Substitutions in an antibody Fv designed against a halobacterial HPr protein

The starting design is an antibody Fv modelled against an HPr-family phosphocarrier protein from Halobacteria. All structures here are predictions, and every statement about binding is computed from them rather than measured.

Target sequence: MERTVTVVPEAGLHARPASKLVQTANRFDADVSIGRANDGDDGLVRADSMLSVSGLNVGHGESVRVVAEGAEAADALDAVCDLLTSEVEEGKESESDDTESADDGGDPT

Starting design: VH: EVQLQQSGAELVRPGASVKLSCTASGFTIAYSTIHWVKQRPEQGLEWIGRILVSSGKTEYDPSFQGKATITADTSSNTAYLELSSLTSEDTAVYYCTRKGSVDGQLMYYWGQGTSVTVSS VL: DIQMTQSPASLSASVGETVTITCRASGNLFGLLAWYQQKQGKSPQLLVYNADELADGVPSRFSGSGSGTQYSLKINSLQPEDFGSYYCQHQINNYRMTFGGGTKLEVK

Computed backbone of the complex, before any changes:
Amino acid sequence: MERTVTVVPEAGLHARPASKLVQTANRFDADVSIGRANDGDDGLVRADSMLSVSGLNVGHGESVRVVAEGAEAADALDAVCDLLTSEVEEGKESESDDTESADDGGDPT
Amino acid sequence: EVQLQQSGAELVRPGASVKLSCTASGFTIAYSTIHWVKQRPEQGLEWIGRILVSSGKTEYDPSFQGKATITADTSSNTAYLELSSLTSEDTAVYYCTRKGSVDGQLMYYWGQGTSVTVSS
Amino acid sequence: DIQMTQSPASLSASVGETVTITCRASGNLFGLLAWYQQKQGKSPQLLVYNADELADGVPSRFSGSGSGTQYSLKINSLQPEDFGSYYCQHQINNYRMTFGGGTKLEVK
């Protein structure tokens, strides 16, 4: 099963966001793959490999395709896509709506 | 209750082959990934490879390619590890294991291990 | 693949002591490191994952720490059931399980 999402974190998929992705994918009994939306199946890399994920060089605002296979594929897809579409950083570089008070009326972070 | 039950101890001769089994209960392997791990006497743990049972896709550590073959049979809910051309270096305990997420926490389920002794 | 060196290879300690086992990697693991306990004659059991997250049912006297290339497992106030072997493990490359060489913890 698969889903296409737009990467929300300003840092994109650099070392720390990439490690969070790998940590998330590694919790599930599922093979998770990720690639740039336009690259087709040949552009998919394993989302449970830090080296492969880092090599994608995906930035903020780019679209990615996430593919999951296995017993926990649906749960893995939900968790990985939630990570990719949430602002989770805090290298202390708040955006214009950087009142990160989670009381923005239920915006997930 | 999730369990992995492995086959009994094997005493085999050099040059023979052996096929070890790992039978699941409490879940179906049809959609799971099953890993195999080797432990020689008084030594550490070595990853052999894995199978994603739904697709039949396998991956092996390069040192086990040509030595190990991982298969599965969904009708018996069993994964297999076949070891060929046995030598004394293959004398070890072999484990099967599966991971999963329970209440947001990582879990590993391990079989009890199968002892293989290669003796001339 | 990133290789790991555990130290010490063996350790003698008494019940009630606090011990620390270390794992050094040949490259950055980004916190993607687990610790396993294996008691004699038993299968390995997960203790810690993601460097510092305790697995379910693991006593709080166990703690993991570290980042980059250096990681530690600490056992406060050793209990008789804590003697056995300990392994670090990562899955940073090729989704394979890569284990350290192990540390044997023996009663003094």
């Amino acid at each position: 099963m698969e889903r296409t999402v737009t990467v929300v974190p300003e840092a994109g998929l650099h070392a720390r966001p990439a490690s969070k992705l790998v940590q998330t994918a590694n919790r599930f009994d599922a093979d998770v793959s990720i690639g740039r939306a336009n690259d087709g199946d040949d552009g998919l890399v394993r989302a449970d490999s830090m080296l492969s994920v880092s090599g994608l060089n995906v930035g903020h605002g780019e679209s990615v395709r996430v593919v999951a296979e296995g017993a926990e594929a649906a749960d893995a897809l939900d968790a990985v896509c939630d990570l990719l579409t949430s602002e989770v950083e805090e290298g202390k570089e708040s955006e214009s709506d950087d009142t990160e008070s989670a009381d923005d009326g239920g915006d997930p972070t | 209750e999730v369990q992995l039950q492995q086959s009994g101890a094997e005493l085999v001769r050099p040059g023979a082959s052996v096929k070890l089994s790992c039978t699941a209960s409490g879940f179906t392997i049809a959609y799971s990934t099953i890993h195999w791990v080797k432990q020689r006497p008084e030594q550490g743990l070595e990853w052999i490879g894995r199978i994603l049972v739904s697709s039949g896709k396998t991956e092996y550590d390069p040192s086990f390619q040509g030595k190990a073959t991982i298969t599965a049979d969904t009708s018996s809910n069993t994964a297999y590890l076949e070891l060929s051309s046995l030598t004394s270096e293959d004398t070890a305990v072999y484990y099967c294991t599966r991971k999963g997420s329970v209440d947001g926490q990582l879990m590993y389920y391990w079989g009890q291990g199968t002892s293989v002794t290669v003796s001339s | 693949d990133i290789q790991m060196t555990q130290s010490p290879a063996s350790l003698s300690a008494s019940v009630g002591e606090t011990v620390t086992i270390t794992c050094r990697a040949s490259g950055n693991l980004f916190g993607l490191l687990a610790w396993y306990q294996q008691k004699q004659g038993k299968s390995p059991q997960l203790l810690v994952y993601n460097a510092d997250e305790l697995a379910d049912g693991v006593p709080s006297r166990f703690s993991g720490s570290g980042s980059g290339t250096q990681y530690s497992l600490k056992i406060n106030s050793l209990q008789p059931e804590d003697f056995g072997s300990y392994y670090c493990q990562h899955q940073i490359n090729n989704y394979r399980m890569t284990f350290g060489g192990g540390t044997k913890l023996e009663v003094k």

Residues are numbered sequentially along each chain, without a standard antibody scheme. The heavy chain covers a largely acidic patch. Heavy-chain Ser32, Thr33 and Arg98 converge on target Asp29, while heavy-chain Arg50 pairs with target Asp31 and heavy-chain Ser54 bonds to target Glu69. The light chain rests against helical target residues Val22, Gln23 and Met50 and reaches the loop carrying Arg46 and Asp48. Each mutant is made from the running best, initially this design, and compared with it.

Mutant 1. If heavy-chain K99L is engineered into the Fv, the target is predicted to find it a far looser partner. In CDR-H3, Lys99 hydrogen-bonds to the backbone of target Asn26 and packs against Phe28. Leucine is shorter and cannot donate that bond, which may explain the loss, although the mutant yields no reliable complex to inspect. Lysine stays.

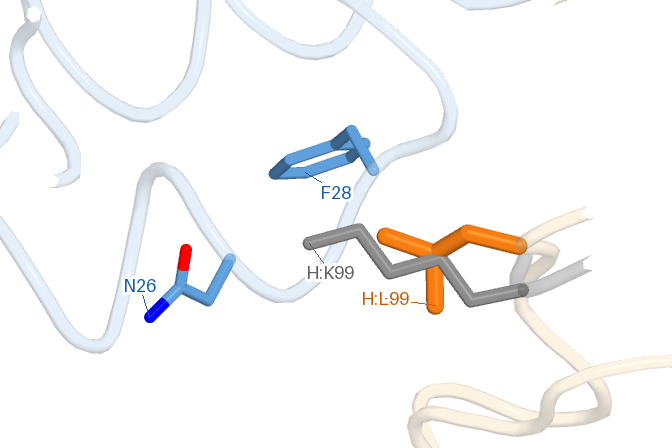
Heavy-chain K99L is shown near target Asn26 and Phe28, with the old side chain gray, the new one orange and target residues blue. Each close-up shows one of several predicted models, with close polar atoms joined by dashes; a bond that most other predictions lack is treated as absent in the text.

Mutant 2. Heavy-chain S32L lowers the predicted affinity. Ser32, in CDR-H1, hydrogen-bonds to target Asp29, whereas leucine only grazes Asp29 and Ala71. Heavy-chain Thr33 gains a bond to Asp29, but heavy-chain Ser54 loses its bond to target Glu69. A bulky nonpolar group seems to fit poorly beside this carboxylate, and serine is kept.

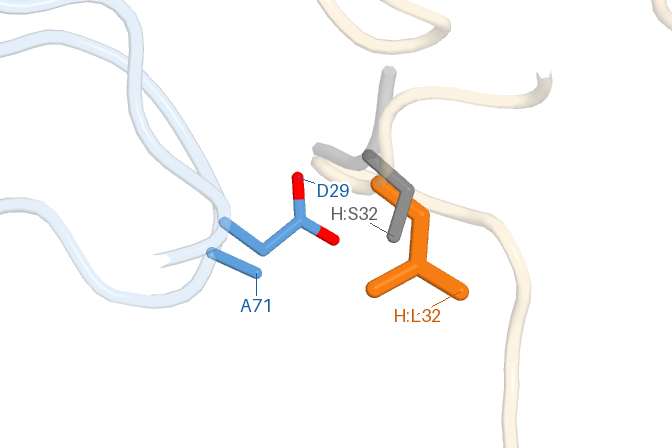
Heavy-chain S32L is shown with target Asp29 and Ala71.

Mutant 3. For light-chain G31M, the predicted binding outlook is neutral. Gly31, in CDR-L1, scarcely reaches target Gln23, and methionine adds only a glancing contact with target Glu93. The longer side chain apparently finds little to pack against, and it is not adopted.

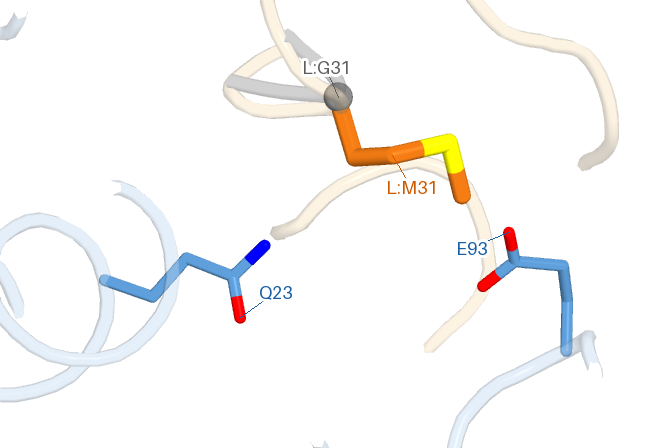
Light-chain G31M is shown with target Gln23 and Glu93, the old binder laid onto the new pose.

Mutant 4. If heavy-chain Y31K is made, binding is expected to be better. Lysine preserves this CDR-H1 position's backbone hydrogen bond and packing with target Ala71, and extends the packing to Gly70. Its positive charge may also suit the acidic surroundings, although it forms no salt bridge. This mutant becomes the running best.

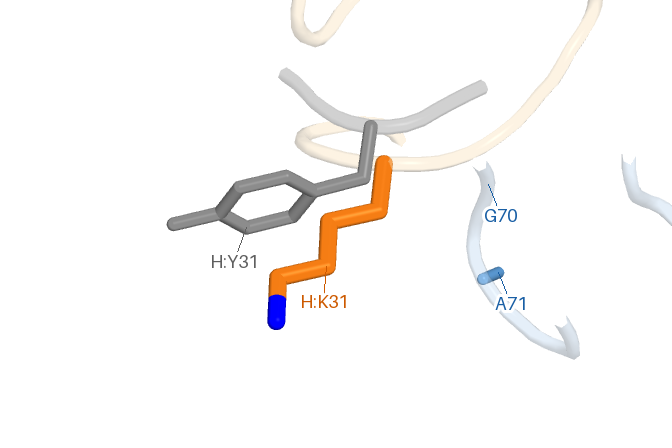
Heavy-chain Y31K is shown with target Gly70 and Ala71.

Mutant 5. In the model, heavy-chain S32A leaves the Fv no more or less sticky toward the target. Alanine gives up the hydrogen bond to target Asp29. Heavy-chain Lys99 gains packing on Asp29 and a bond to the Phe28 backbone, while heavy-chain Arg98 loses a salt bridge it makes with target Glu72 in the running best. Since alanine is tolerated and leucine is not, small size probably matters more here than the hydroxyl. Serine remains.

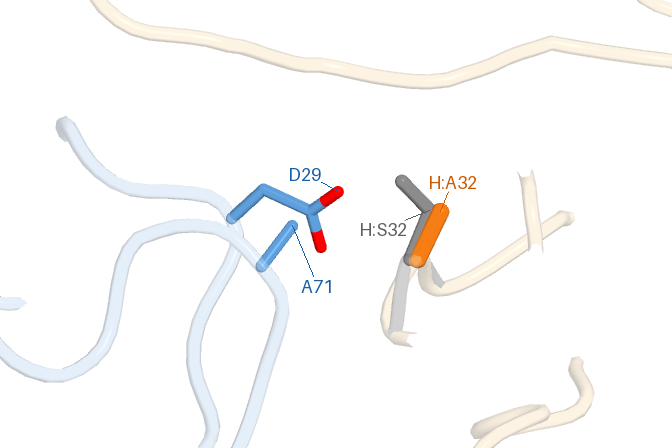
Heavy-chain S32A is shown with target Asp29 and Ala71.

Mutant 6. With light-chain G31N, the target is predicted to find the Fv an unchanged partner. Asparagine, like glycine, merely brushes target Gln23. Neither a polar nor a nonpolar replacement has made a difference, suggesting that this position lies at the margin of the interface. Glycine is retained.

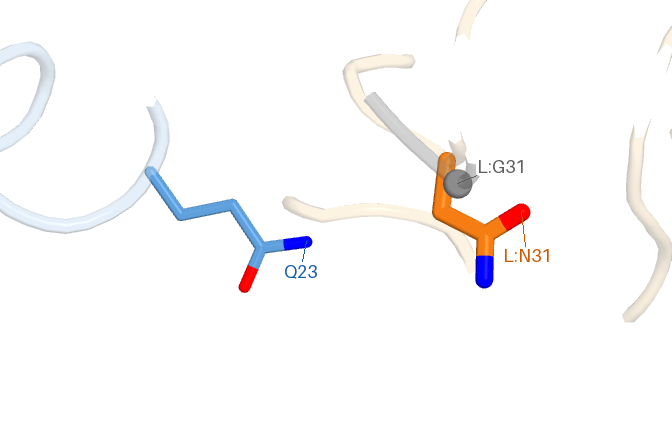
Light-chain G31N is shown with target Gln23.

Mutant 7. Computed affinity falls with light-chain F30L. Phe30, in CDR-L1, packs on target Met50. Leucine also does so, adding packing on Ser19 and a backbone bond to Gln23. Light-chain Asn94 gains packing on target Asn26 and Asp48, but heavy-chain Lys99 loses its contact with target Phe28. These contacts do not readily explain the decline; perhaps the broad aromatic ring suits methionine better. Phenylalanine stays.

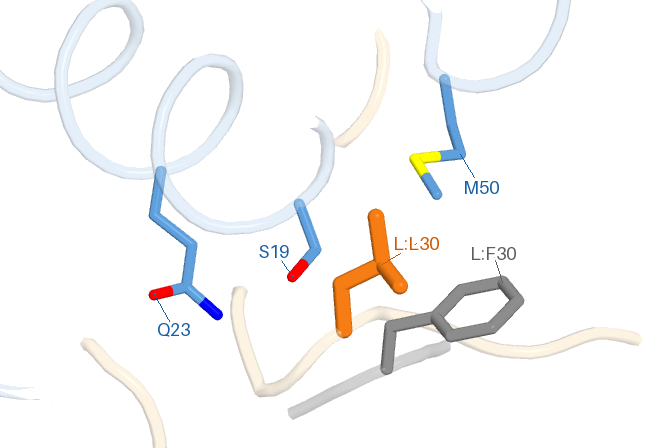
Light-chain F30L is shown with target Ser19, Gln23 and Met50, the old binder laid onto the new pose.

Mutant 8. The modelled outlook for light-chain N94G is positive. Asn94, in CDR-L3, makes only faint contact with target Asp48, whereas glycine forms a backbone-to-backbone hydrogen bond with it. Neighbouring light-chain Asn93 also gains a bond to target Ser49. Glycine permits backbone angles that other residues disfavor, which plausibly lets the two loops settle together. N94G joins Y31K in the running best.

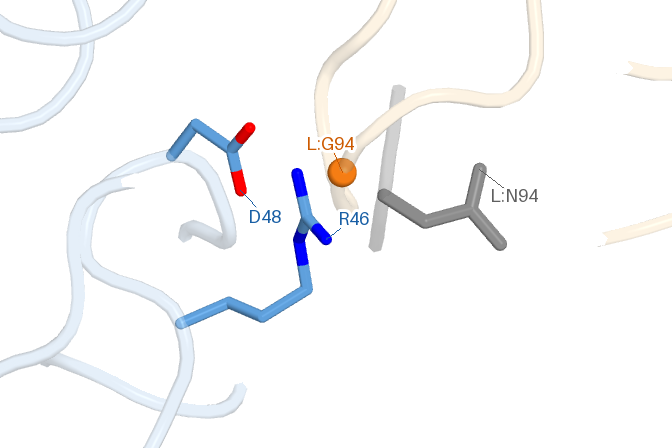
Light-chain N94G is shown with target Arg46 and Asp48.

Mutant 9. If heavy-chain S55R is made, predicted binding is comparable. Ser55, in CDR-H2, hardly meets target Glu69, while arginine packs against it and forms a salt bridge. Across the interface, however, light-chain Asn93 loses its bonds to target Ser49 and the Leu51 backbone. The gain and losses may cancel, and the substitution is set aside.

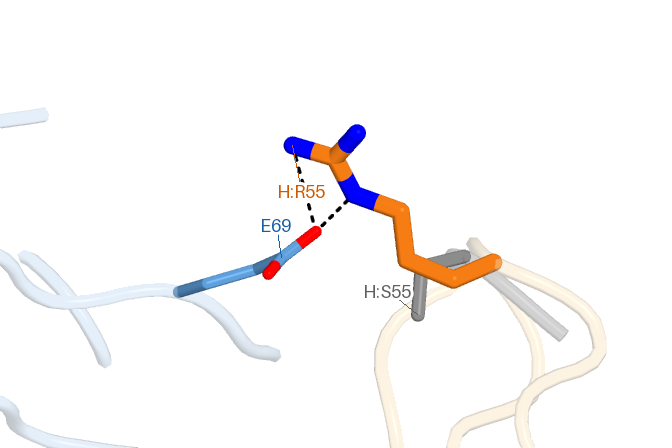
Heavy-chain S55R is shown with target Glu69.

Mutant 10. Together, heavy-chain S32N+R98H and light-chain G94P render the modelled Fv far less sticky, with no dependable pose. In the running best, Ser32 bonds to target Asp29, Arg98 bridges Asp29 and Glu72, and Gly94 pairs with the Asp48 backbone. Histidine is shorter than arginine and usually uncharged, proline is rigid and lacks a backbone NH, and asparagine enlarges a position that seems to prefer small residues. Any of these could contribute, and none is kept.

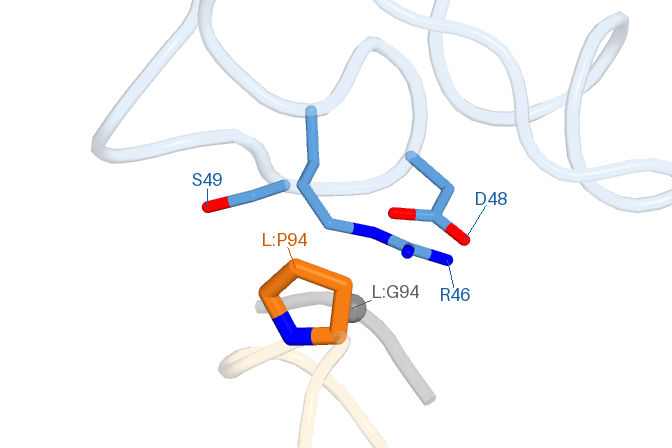
Light-chain G94P, one of this mutant's substitutions, is shown with target Arg46, Asp48 and Ser49.

Mutant 11. Light-chain D52Y is expected to leave the target with an equally tight partner. Neither aspartate nor tyrosine at this CDR-L2 position makes a persistent target contact, so exchanging a charge for a ring presumably has little to act on. The running best stands.

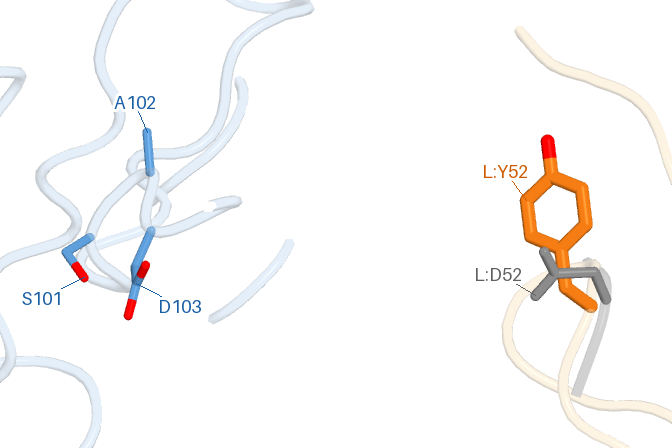
Light-chain D52Y is shown with target Ser101, Ala102 and Asp103.

Mutant 12. Predicted affinity drops sharply for heavy-chain S32R+K99E with light-chain F30L, and no trustworthy complex emerges. The substitutions replace the serine that bonds to target Asp29, the lysine that engages Asn26 and Phe28, and the ring that covers Met50. A negative charge near Asp29 is a plausible liability, but each position has already shown sensitivity on its own, so the blame cannot be apportioned. All three are discarded.

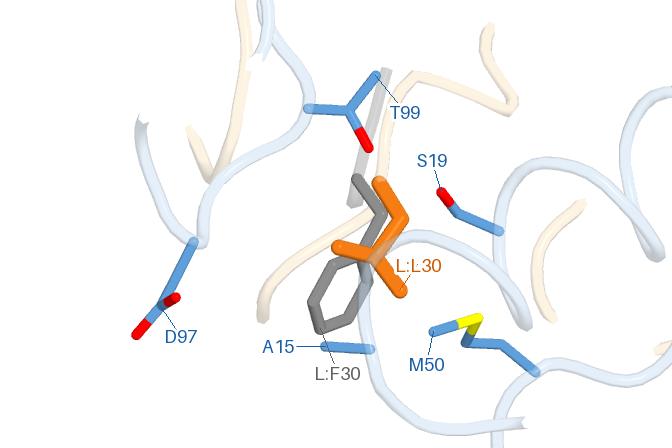
Light-chain F30L is shown with target Ala15, Ser19, Met50, Asp97 and Thr99, the mutant laid onto the earlier design's pose.

Mutant 13. Heavy-chain S101W has a neutral computed outlook. Like serine, tryptophan at this CDR-H3 position packs on target Arg27 and Phe28 and bonds through its backbone to Glu72. Backbone bonds from heavy-chain positions 101 and 104 to Arg27 disappear, as does the packing of heavy-chain Lys99 on Phe28. Light-chain Phe30 and Gln91 gain contacts with target Ser19 and Asn26, respectively. The large ring seems to redistribute contacts without net benefit, and serine is kept.

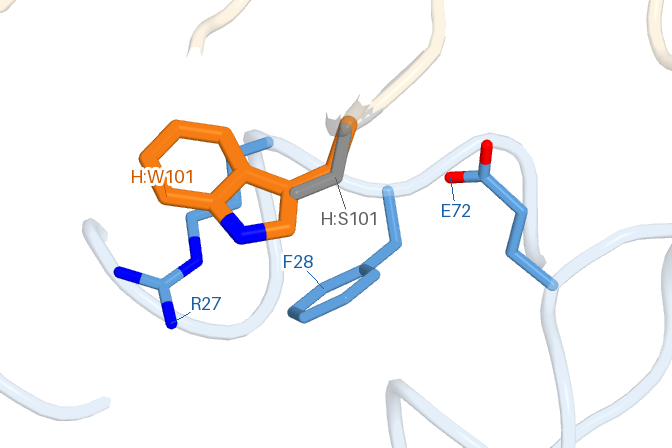
Heavy-chain S101W is shown with target Arg27, Phe28 and Glu72.

Mutant 14. If heavy-chain L52H+S54T and light-chain F30L are made together, binding is predicted to be far poorer. In CDR-H2, histidine packs on target Asp31 and Glu69 as leucine does, but threonine only packs on Glu69, where serine forms a hydrogen bond. Light-chain Leu30 again touches target Ser19 and Met50. Heavy-chain Lys99 gains a bond to target Asn26 but leaves Phe28, and light-chain Asn93 releases target Ser49. F30L is unfavorable alone, and the CDR-H2 changes may add to the cost, though neither is tested separately. The running best is unchanged.

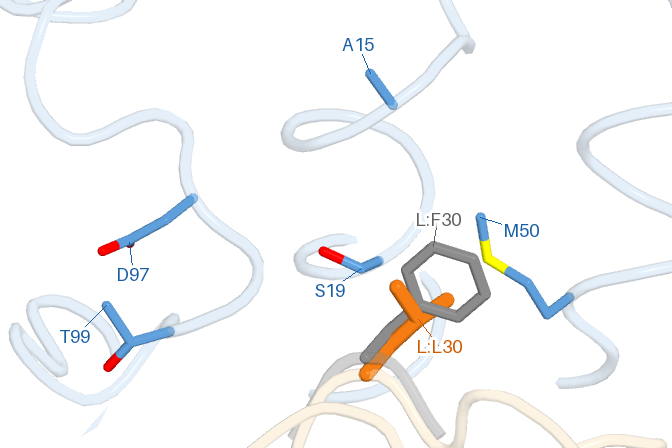
Light-chain F30L is shown with target Ala15, Ser19, Met50, Asp97 and Thr99.

Mutant 15. Heavy-chain T33N with light-chain Q91K+Y95P makes the modelled Fv stickier toward the target. In CDR-H1, Asn33 keeps threonine's backbone bond to target Asp29 and adds side-chain bonds to Asp29 and Asp31. In CDR-L3, Gln91 only skims target Asn26 and Asp48, whereas lysine hydrogen-bonds to the first and forms a salt bridge with the second. Pro95 packs on target Arg46, as tyrosine does. The new polar contacts plausibly outweigh the approach of heavy-chain Lys57 to the like-charged Arg46, but no single substitution can be credited. All three enter the running best.

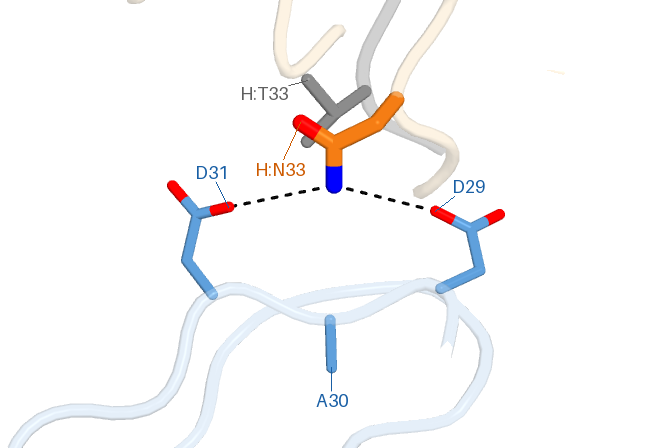
Heavy-chain T33N, one of this mutant's substitutions, is shown with target Asp29, Ala30 and Asp31.

Mutant 16. With heavy-chain S55R engineered into this newer background, the target is predicted to find the Fv neither tighter nor looser. Arginine again turns a marginal contact with target Glu69 into packing and a salt bridge, and heavy-chain Glu59 gains a bridge to target Arg46. Heavy-chain Ser54, however, loses its bond to Glu69, so one partner may simply displace another. Ser55 stays.

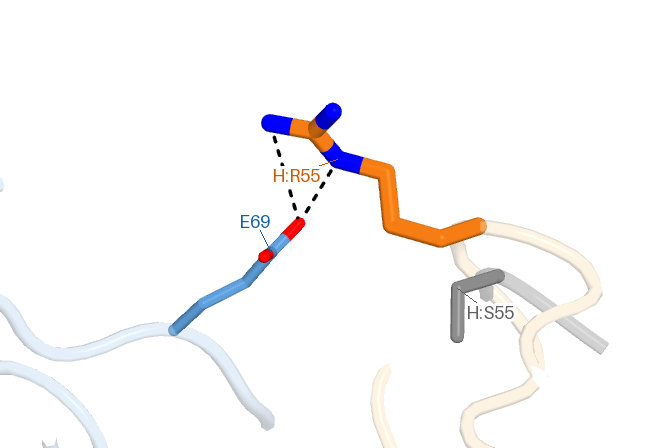
Heavy-chain S55R is shown with target Glu69.

Mutant 17. Computed affinity is flat for light-chain D52E. Glutamate lengthens the side chain and preserves its charge, but like aspartate and tyrosine it makes no lasting contact with the target. The position appears to lie outside the working interface, and aspartate is retained.

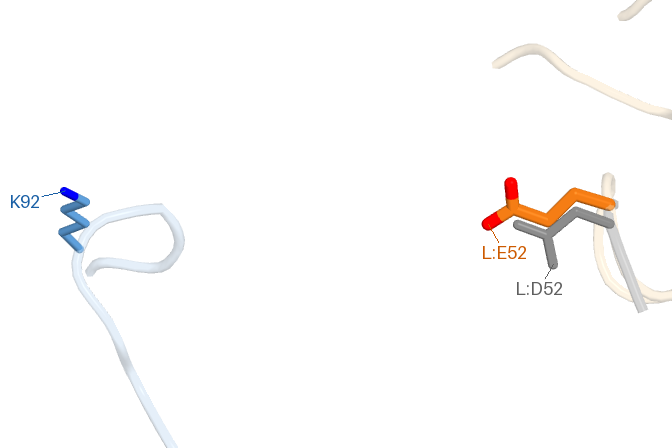
Light-chain D52E is shown with target Lys92.

Mutant 18. The predicted outlook for light-chain N93E is neutral. Asn93, in CDR-L3, bonds to target Ser49 and the backbones of Met50 and Leu51. Glutamate keeps the Ser49 and Leu51 bonds and packs on both residues, but loses the Met50 bond. Light-chain Lys91 gains packing on target Asn26, light-chain Leu32 loses it on Met50, and heavy-chain Lys57 no longer sits close to target Arg46. Both side chains accept hydrogen bonds, which may be the main requirement here. Asparagine remains.

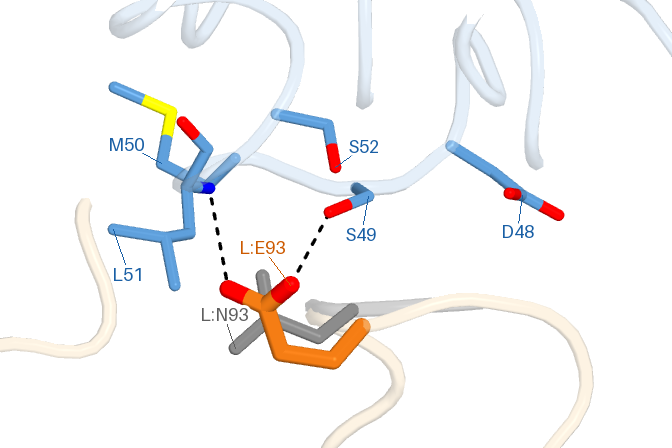
Light-chain N93E is shown with target Asp48, Ser49, Met50, Leu51 and Ser52.

The best design overall is mutant 15, carrying heavy-chain Y31K+T33N and light-chain Q91K+N94G+Y95P. Its interface is modelled with confidence, and its predicted binding is far better than that of the starting design.

Final design: VH: EVQLQQSGAELVRPGASVKLSCTASGFTIAKSNIHWVKQRPEQGLEWIGRILVSSGKTEYDPSFQGKATITADTSSNTAYLELSSLTSEDTAVYYCTRKGSVDGQLMYYWGQGTSVTVSS VL: DIQMTQSPASLSASVGETVTITCRASGNLFGLLAWYQQKQGKSPQLLVYNADELADGVPSRFSGSGSGTQYSLKINSLQPEDFGSYYCQHKINGPRMTFGGGTKLEVK

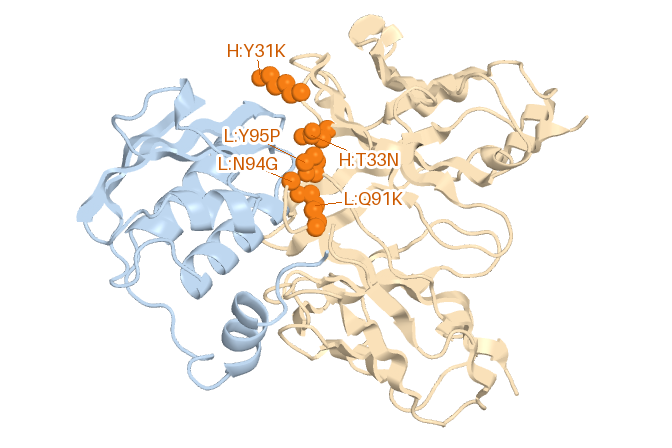
The whole final complex is shown with the target pale blue, the binder pale orange and the side chains that differ from the start as orange spheres.

Against this target, the predictions favor positive charges and hydrogen-bond donors around Asp29, Asp31 and Glu72. Heavy-chain Asn33, Arg50, Lys57 and Arg98 supply these, with a small serine or alanine at position 32. Heavy-chain Lys99 provides a long donor that reaches the target Asn26 backbone while lying against Phe28, and lysine is preferred to tyrosine at heavy-chain position 31, beside target Gly70 and Ala71.

On the light chain, the models favor an aromatic Phe30 against target Met50 and a CDR-L3 that lies close along target Asp48 to Leu51, with glycine at position 94 and a hydrogen-bond acceptor at 93. Light-chain Lys91, bridging to target Asp48, and Pro95 are supported only as part of a combination with heavy-chain Asn33.

The predictions argue against replacing heavy-chain Lys99 or light-chain Phe30 with leucine, and against bulk at heavy-chain position 32. They also advise caution with combinations that disturb heavy-chain Arg98, Leu52 and Ser54 or light-chain Gly94. The substitutions tried at light-chain positions 31 and 52 and heavy-chain positions 55 and 101 offer no expected gain, even when one adds a salt bridge, so a new contact is best judged alongside what the rest of the interface gives up.